Swapping Side Chains on a Two-Helix Binder for a Hydrogenase Maturation Protease

The target is a bacterial hydrogenase maturation protease, a member of the enzyme family that trims the large subunit of a hydrogenase as the metal center is completed.

Target sequence: MILIIAYGNSLRRDDGAGLVLAEVLERVWKDRRLEVHLESVHQLTPELAETIAGEQVSAVVFVDTRVVDPGVDNLKVQTRPLPPPENPSASMGHHVSPEVLMAYARYLYHKTPPAWLVTAPGVDFDHGEGLSQVALHALSGVPDFLRSLPCDWPLGPSRE

The binder is a 64-residue miniprotein, and this is the starting design.

Starting design: PSKNVREARAVFDEAIRASGGNDPDPMRIQALLLEAVKRHQERATALRKRIESARANGIDVPLQ

The structures here are computer models and the effects on binding are estimates drawn from them; no experiment has tested either.

In the model, two binder helices lie against two target helices and nearby loops. From the binder's helix 1, Ala8, Val11 and Phe12 pack on the target's Leu136, with Val11 also on His137 and Phe12 also on Leu139 and Ser140. Helix 2 makes the longer contact. Its Ile29 and Leu33 sit among the target's Val24, Val28, Leu139, Val142 and Pro143, while His40 packs on Ser10, Gly16, Leu19 and Val20. Charged pairs surround this greasy strip: binder Arg39 and Arg43 with target Glu23, binder Arg28 with target Asp31, and binder Arg48 with target Glu129. Near the binder's C-terminus, Leu63 rests on the target's His127.

Each design below is compared with the current lead, which at first is the starting design.

1. Val11, on helix 1, faces the target's Leu136 and His137, and Leu63 lies in the C-terminal loop. What happens when Val11Thr and Leu63Asp are made together?
Result: The pair is predicted to be neutral, and the lead stays as it was. Thr11 keeps packing on the target's Leu136 and gains a hydrogen bond to Gln133, but loses His137. Asp63 has no steady contact, and binder Arg48 no longer packs on the target's Leu11. The new polar contact may offset some of the lost packing, though two swaps at once cannot show which matters.

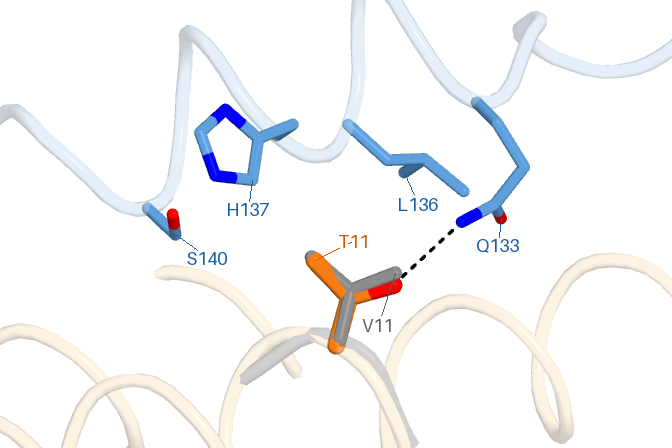
Close-up of Val11Thr, with the old side chain in gray, the new one in orange and the target's Gln133, Leu136, His137 and Ser140 in blue. Here and below, any dashes link polar atoms that lie close in one sampled model; a bond that most other predictions lack is treated as absent in the text.

2. Suppose position 11 grows instead of turning polar: Val11Ile, with Leu63Ala in the loop. How does this design compare?
Result: No clear change in affinity is expected, so neither swap is carried forward. Ile11 holds the target's Leu136 and His137 and adds packing on Gln133. Ala63 gives up His127, while its neighbor Gln64 now packs on the target's Leu11. The extra bulk at position 11 probably brings little more than Val11 already supplies.

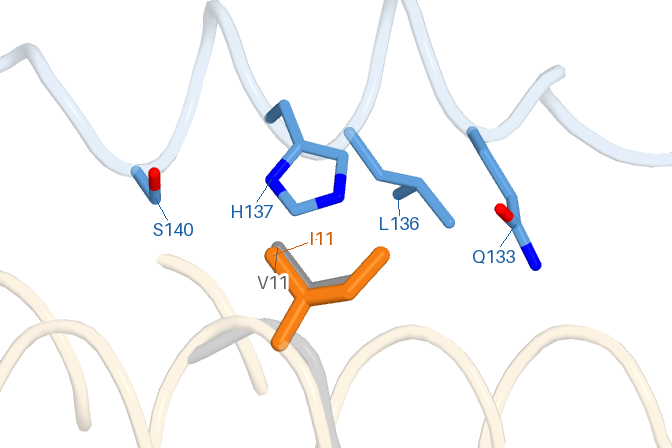
Close-up of Val11Ile, with the target's Gln133, Leu136, His137 and Ser140.

3. Val37 is on helix 2, at the margin of the target's Val20 and Leu136. What does trimming it, with the single swap Val37Ala, do?
Result: This design is predicted to bind more weakly, and Val37 stays. The contact at position 37 is marginal both before and after, so it does not explain the loss. The change shows elsewhere: the binder shifts on the target, Asn4 stops packing on Gly130, and Val11 and Phe12 both lose Leu136. The smaller side chain may matter more for how the binder is held in place than for what it touches.

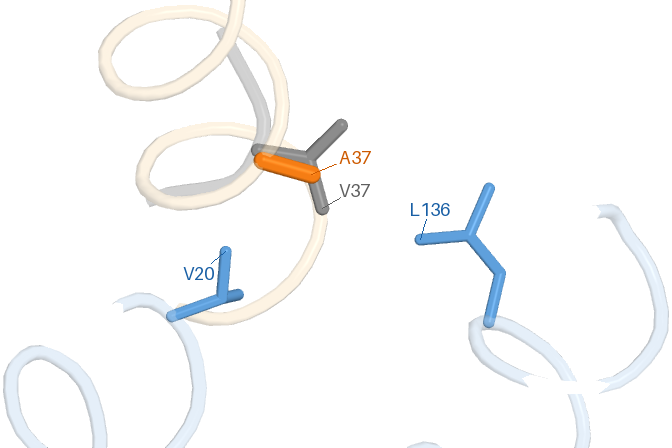
Close-up of Val37Ala, with the target's Val20 and Leu136.

4. Gln30, on helix 2, makes a hydrogen bond to the backbone of the target's Ser140. Can a greasy side chain stand in, with Gln30Met made alongside Leu63Lys?
Result: The design is predicted to be neutral, and the current lead is kept. Met30 loses the hydrogen bond but packs on the target's Ser140 and Pro143. Lys63 still packs on His127, as Leu63 did. One kind of contact seems to have been traded for another of similar worth.

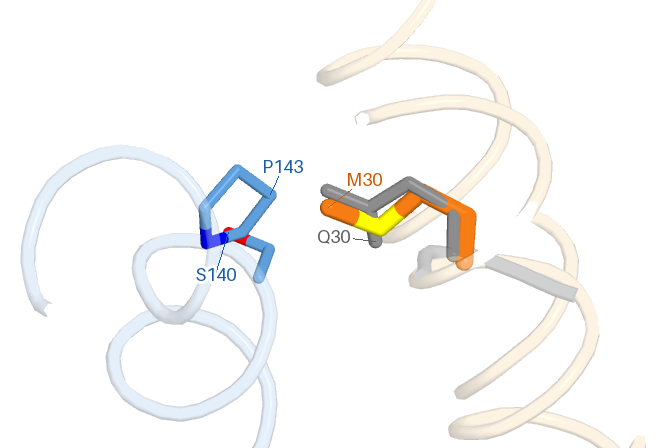
Close-up of Gln30Met, with the target's Ser140 and Pro143.

5. What does the loop position do when it is changed alone, by Leu63Ile?
Result: Affinity is expected to hold about level, and Leu63 remains in the lead. Ile63 leaves the target's His127 and only grazes Asn9. Since the contact goes and the prediction hardly moves, the packing on His127 probably contributes little.

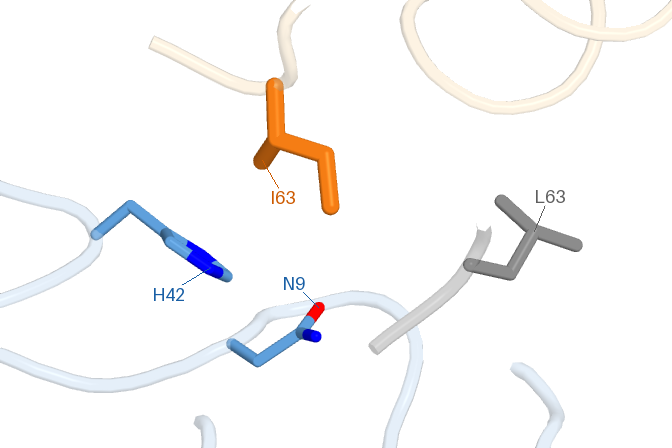
Close-up of Leu63Ile, with the old binder laid onto the new pose and the target's Asn9 and His42 drawn.

6. Ala8 packs on the target's Leu136 from helix 1, and Arg48 pairs with Glu129 from the end of helix 2. What follows from Ala8Val plus Arg48Phe?
Result: Together they are expected to reduce affinity, and both are dropped. Val8 still packs on Leu136. Phe48 packs on the target's Leu11, Gly128 and Glu129, but it has no charge with which to keep the salt bridge to Glu129. Contacts also disappear at binder Asn4, Phe12 and His40. The lost charge pair is a plausible part of the cost, but the swaps are not separated.

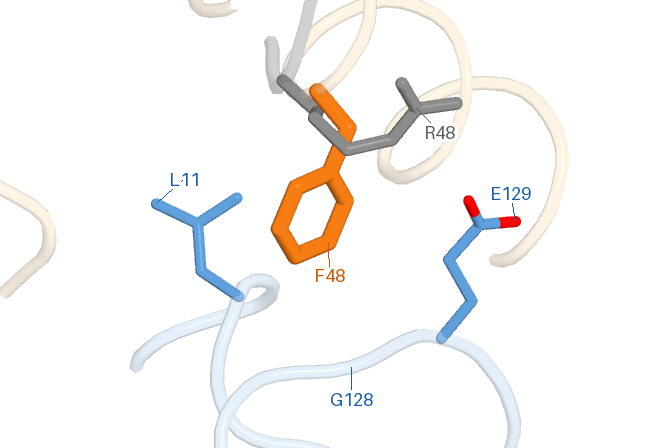
Close-up of Arg48Phe, with the target's Leu11, Gly128 and Glu129.

7. Ala44 packs on the target's Ser10 and Glu129, while nearby Glu42 has no steady contact with the target. What do Glu42Lys and Ala44Val do together?
Result: The pair is predicted to be neutral, so the lead does not change. Val44 touches the same two target residues as Ala44, and Lys42 touches none. Around them, His40 loses Leu19, Arg48 loses Leu11, and Thr45 loses the hydrogen bond from its backbone to Glu129. The contacts do not say why these losses cost so little.

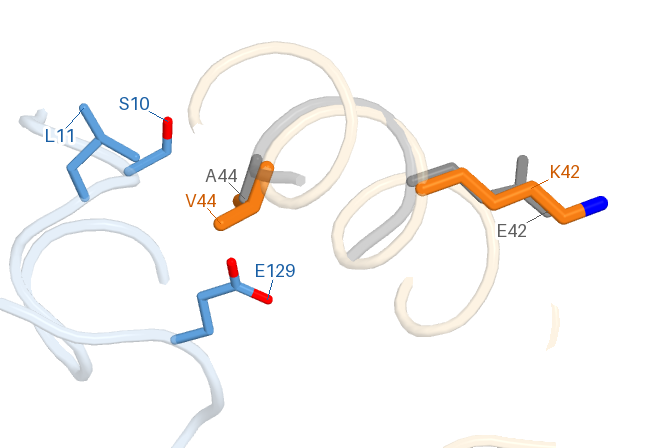
Close-up of Ala44Val and Glu42Lys, with the target's Ser10, Leu11 and Glu129.

8. Leu47, on helix 2, packs on the target's Leu11; Ala31, on the same helix, has no steady contact. What if Ala31Gly and Leu47Tyr are combined?
Result: This design is predicted to bind more tightly, and both swaps enter the current lead. Tyr47 keeps Leu11 and also packs on the target's His42. Gly31, like Ala31, makes no steady contact. The larger aromatic side chain, reaching a second residue, is a likely source of the gain, but a share from Gly31 cannot be ruled out.

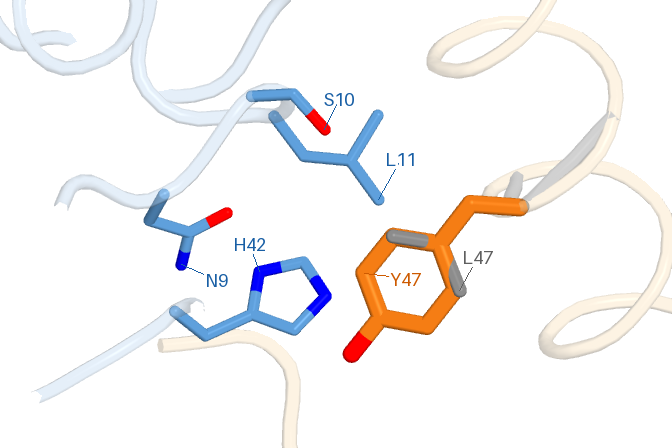
Close-up of Leu47Tyr, with the target's Asn9, Ser10, Leu11 and His42.

9. Pro26 sits at the start of helix 2, against the target's Pro143. With Gly31 and Tyr47 in place, what does Pro26Val do?
Result: The swap is predicted to be beneficial and joins the lead. Val26 packs on Pro143 just as Pro26 did. Elsewhere, Leu32 gains packing on the target's Val24, while Phe12 loses Leu139 and Leu33 loses Val142. With contacts both won and lost, the list does not explain the improvement.

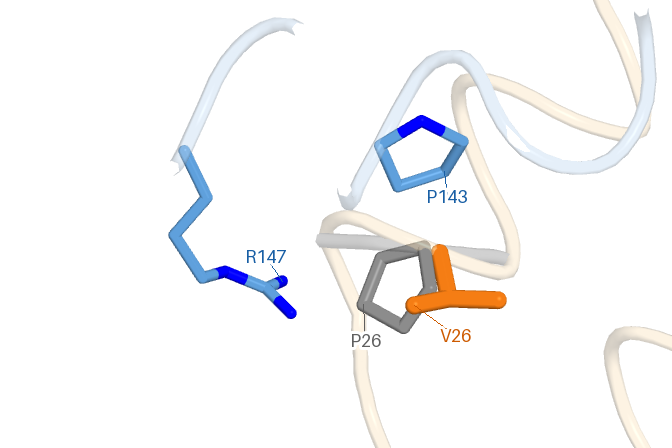
Close-up of Pro26Val, with the target's Pro143 and Arg147.

10. In the current lead, Phe12 packs on the target's Leu136 and Ser140, and Ala36 packs on Glu23. What happens with Phe12Leu and Ala36Glu?
Result: The design is expected to reduce affinity, and neither swap is kept. Leu12 holds Ser140 but loses Leu136. Glu36 forms a salt bridge with the target's Arg27, yet it also places a negative charge near Glu23, and binder Arg39 loses its own salt bridge to Glu23. Less packing and the added repulsion may both contribute; the pair leaves their shares unknown.

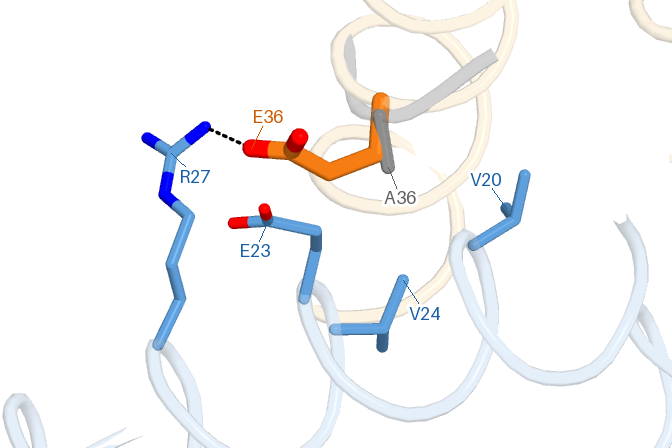
Close-up of Ala36Glu, with the target's Val20, Glu23, Val24 and Arg27.

11. What if position 36 takes the opposite charge, by Ala36Lys alone?
Result: This one is predicted to be neutral, and Ala36 stays. Lys36 packs on the target's Glu23 and Val24 but brings its positive charge close to Arg27. Binder Glu35 gains a salt bridge with Arg27 as Arg39 loses the one with Glu23. Gains and losses of charge pairing probably come close to canceling.

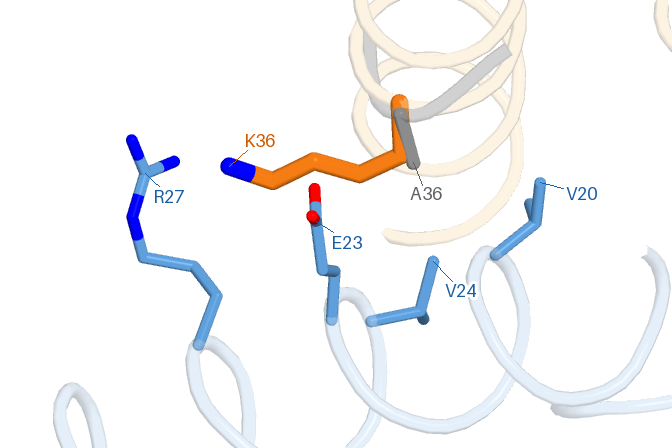
Close-up of Ala36Lys, with the target's Val20, Glu23, Val24 and Arg27.

12. Asp23, in the loop between the helices, forms a salt bridge with the target's Arg147. Is that charge needed, if Asp23Gln replaces it?
Result: Little change in affinity is expected, and the lead keeps Asp23. Gln23 carries no charge, and it makes no steady contact with the target. The salt bridge to Arg147 therefore seems to add little in this model.

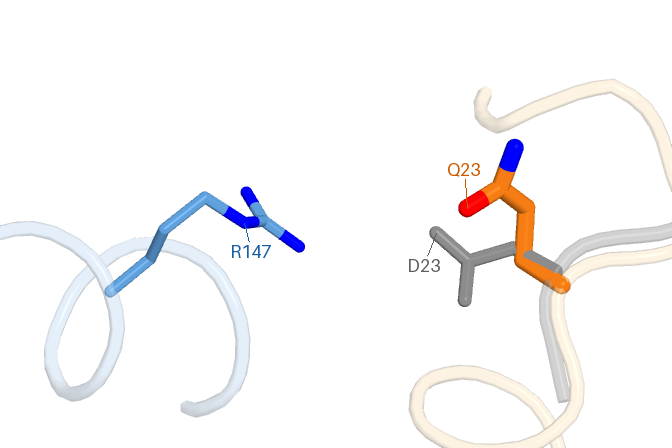
Close-up of Asp23Gln, with the target's Arg147.

13. Arg39, on helix 2, pairs with the target's Glu23. Can a shorter ring do the job, through Arg39His?
Result: The swap is predicted to be neutral, and Arg39 is retained. His39 replaces the salt bridge with a hydrogen bond to Glu23 and packs on it as well. A polar partner for Glu23 remains, which may be why the estimate holds.

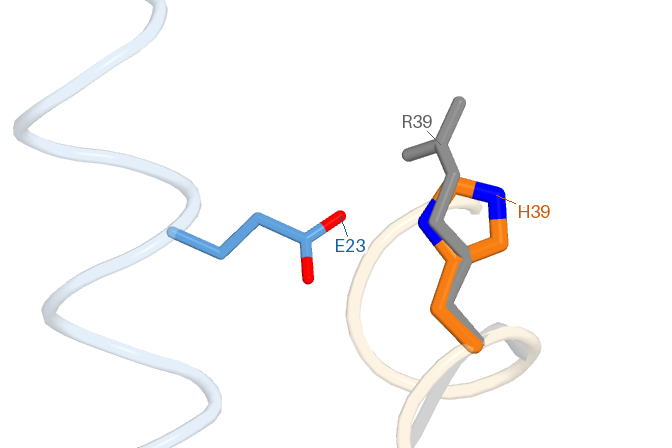
Close-up of Arg39His, with the target's Glu23.

14. Back in the C-terminal loop, what does Leu63His do beside the target's His127?
Result: It is predicted to bind about as well as the lead, which is unchanged. His63 has no steady contact with the target, so the packing on His127 is gone. As with the isoleucine swap, losing that contact appears to matter little.

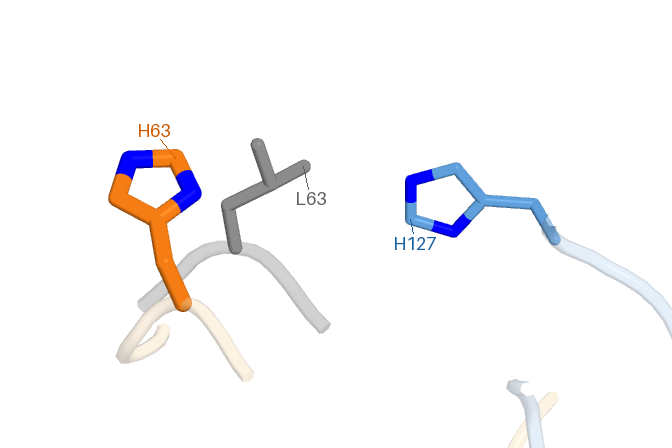
Close-up of Leu63His, with the target's His127.

15. Arg48 both packs on the target's Leu11 and Glu129 and forms a salt bridge with Glu129. What changes if the charge stays but the side chain differs, as in Arg48Lys?
Result: No real difference in affinity is expected, and Arg48 stays. Lys48 keeps the salt bridge to Glu129 and the packing on Leu11, losing only the packing on Glu129. Keeping the positive charge is probably enough here.

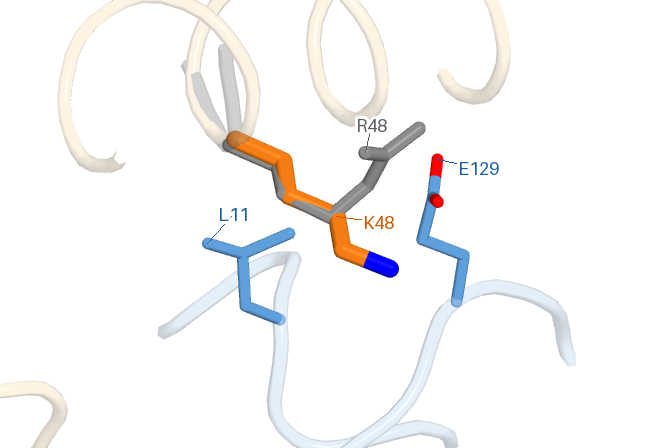
Close-up of Arg48Lys, with the target's Leu11 and Glu129.

16. Glu7, on helix 1, only grazes the target's Gln133 and Leu136. What do Glu7Arg and Phe12Leu do together?
Result: The pair is predicted to be deleterious, and the lead stands. Arg7 packs on Gln133 and Leu136 but lies close to the target's Arg13, another positive charge. Leu12 again keeps Ser140 and loses Leu136. Asn4 moves its hydrogen bond from the backbone of Leu131 to that of Glu129, and Leu32 loses Val24. Like charges and a smaller side chain at position 12 are both possible causes.

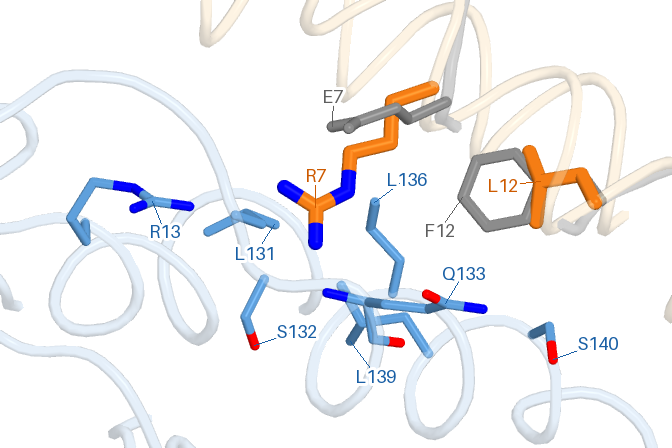
Close-up of Glu7Arg and Phe12Leu, with the target's Arg13, Leu131, Ser132, Gln133, Leu136, Leu139 and Ser140.

The best design overall is the starting binder with Pro26Val, Ala31Gly and Leu47Tyr, and it is predicted to bind far more tightly than the start.

Final design: PSKNVREARAVFDEAIRASGGNDPDVMRIQGLLLEAVKRHQERATAYRKRIESARANGIDVPLQ

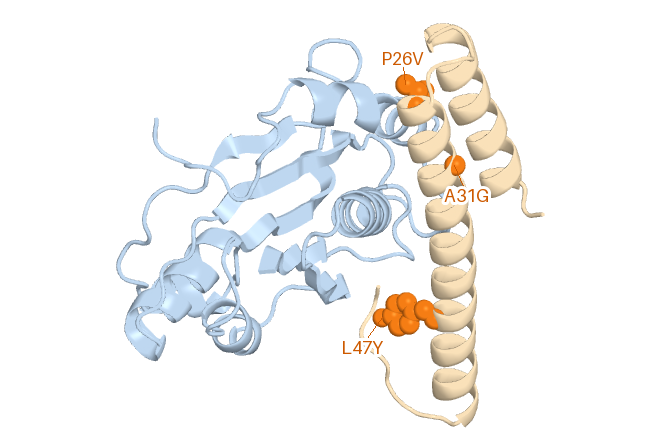
The whole final complex, with the target in pale blue, the binder in pale orange and the side chains that differ from the start as orange spheres.

What does this target want from a binder? The predictions favor a greasy strip along both helices, edged with charges that answer the target's own. At position 47, a large aromatic side chain reaching Leu11 and His42 looks favorable, although it was only tried with Ala31Gly. At position 26, valine is preferred to proline against Pro143, for reasons the contacts leave open. Val37 is worth keeping, since trimming it alone weakens the prediction despite its slight contact.

Phenylalanine at position 12 also looks worth keeping. Both designs with leucine there lose Leu136 and are predicted to be weaker, but each carried a second swap. Position 11 accepts valine, threonine or isoleucine, with the caveat that the loop changed each time.

For charge, the target's Glu129 suits a positive partner at position 48, where arginine and lysine serve about equally; phenylalanine appeared only in a weaker double swap. Glu23 accepts arginine or histidine from position 39. At position 36, alanine and lysine are predicted to be equivalent, while glutamate, tested only beside Phe12Leu, sits close to Glu23 and is best treated with caution. The same goes for a positive charge at position 7, near Arg13.

Other positions look forgiving. Leu63 can change widely and Asp23 can lose its charge with little predicted effect, so a contact seen in a model is not always one that the predicted affinity depends on.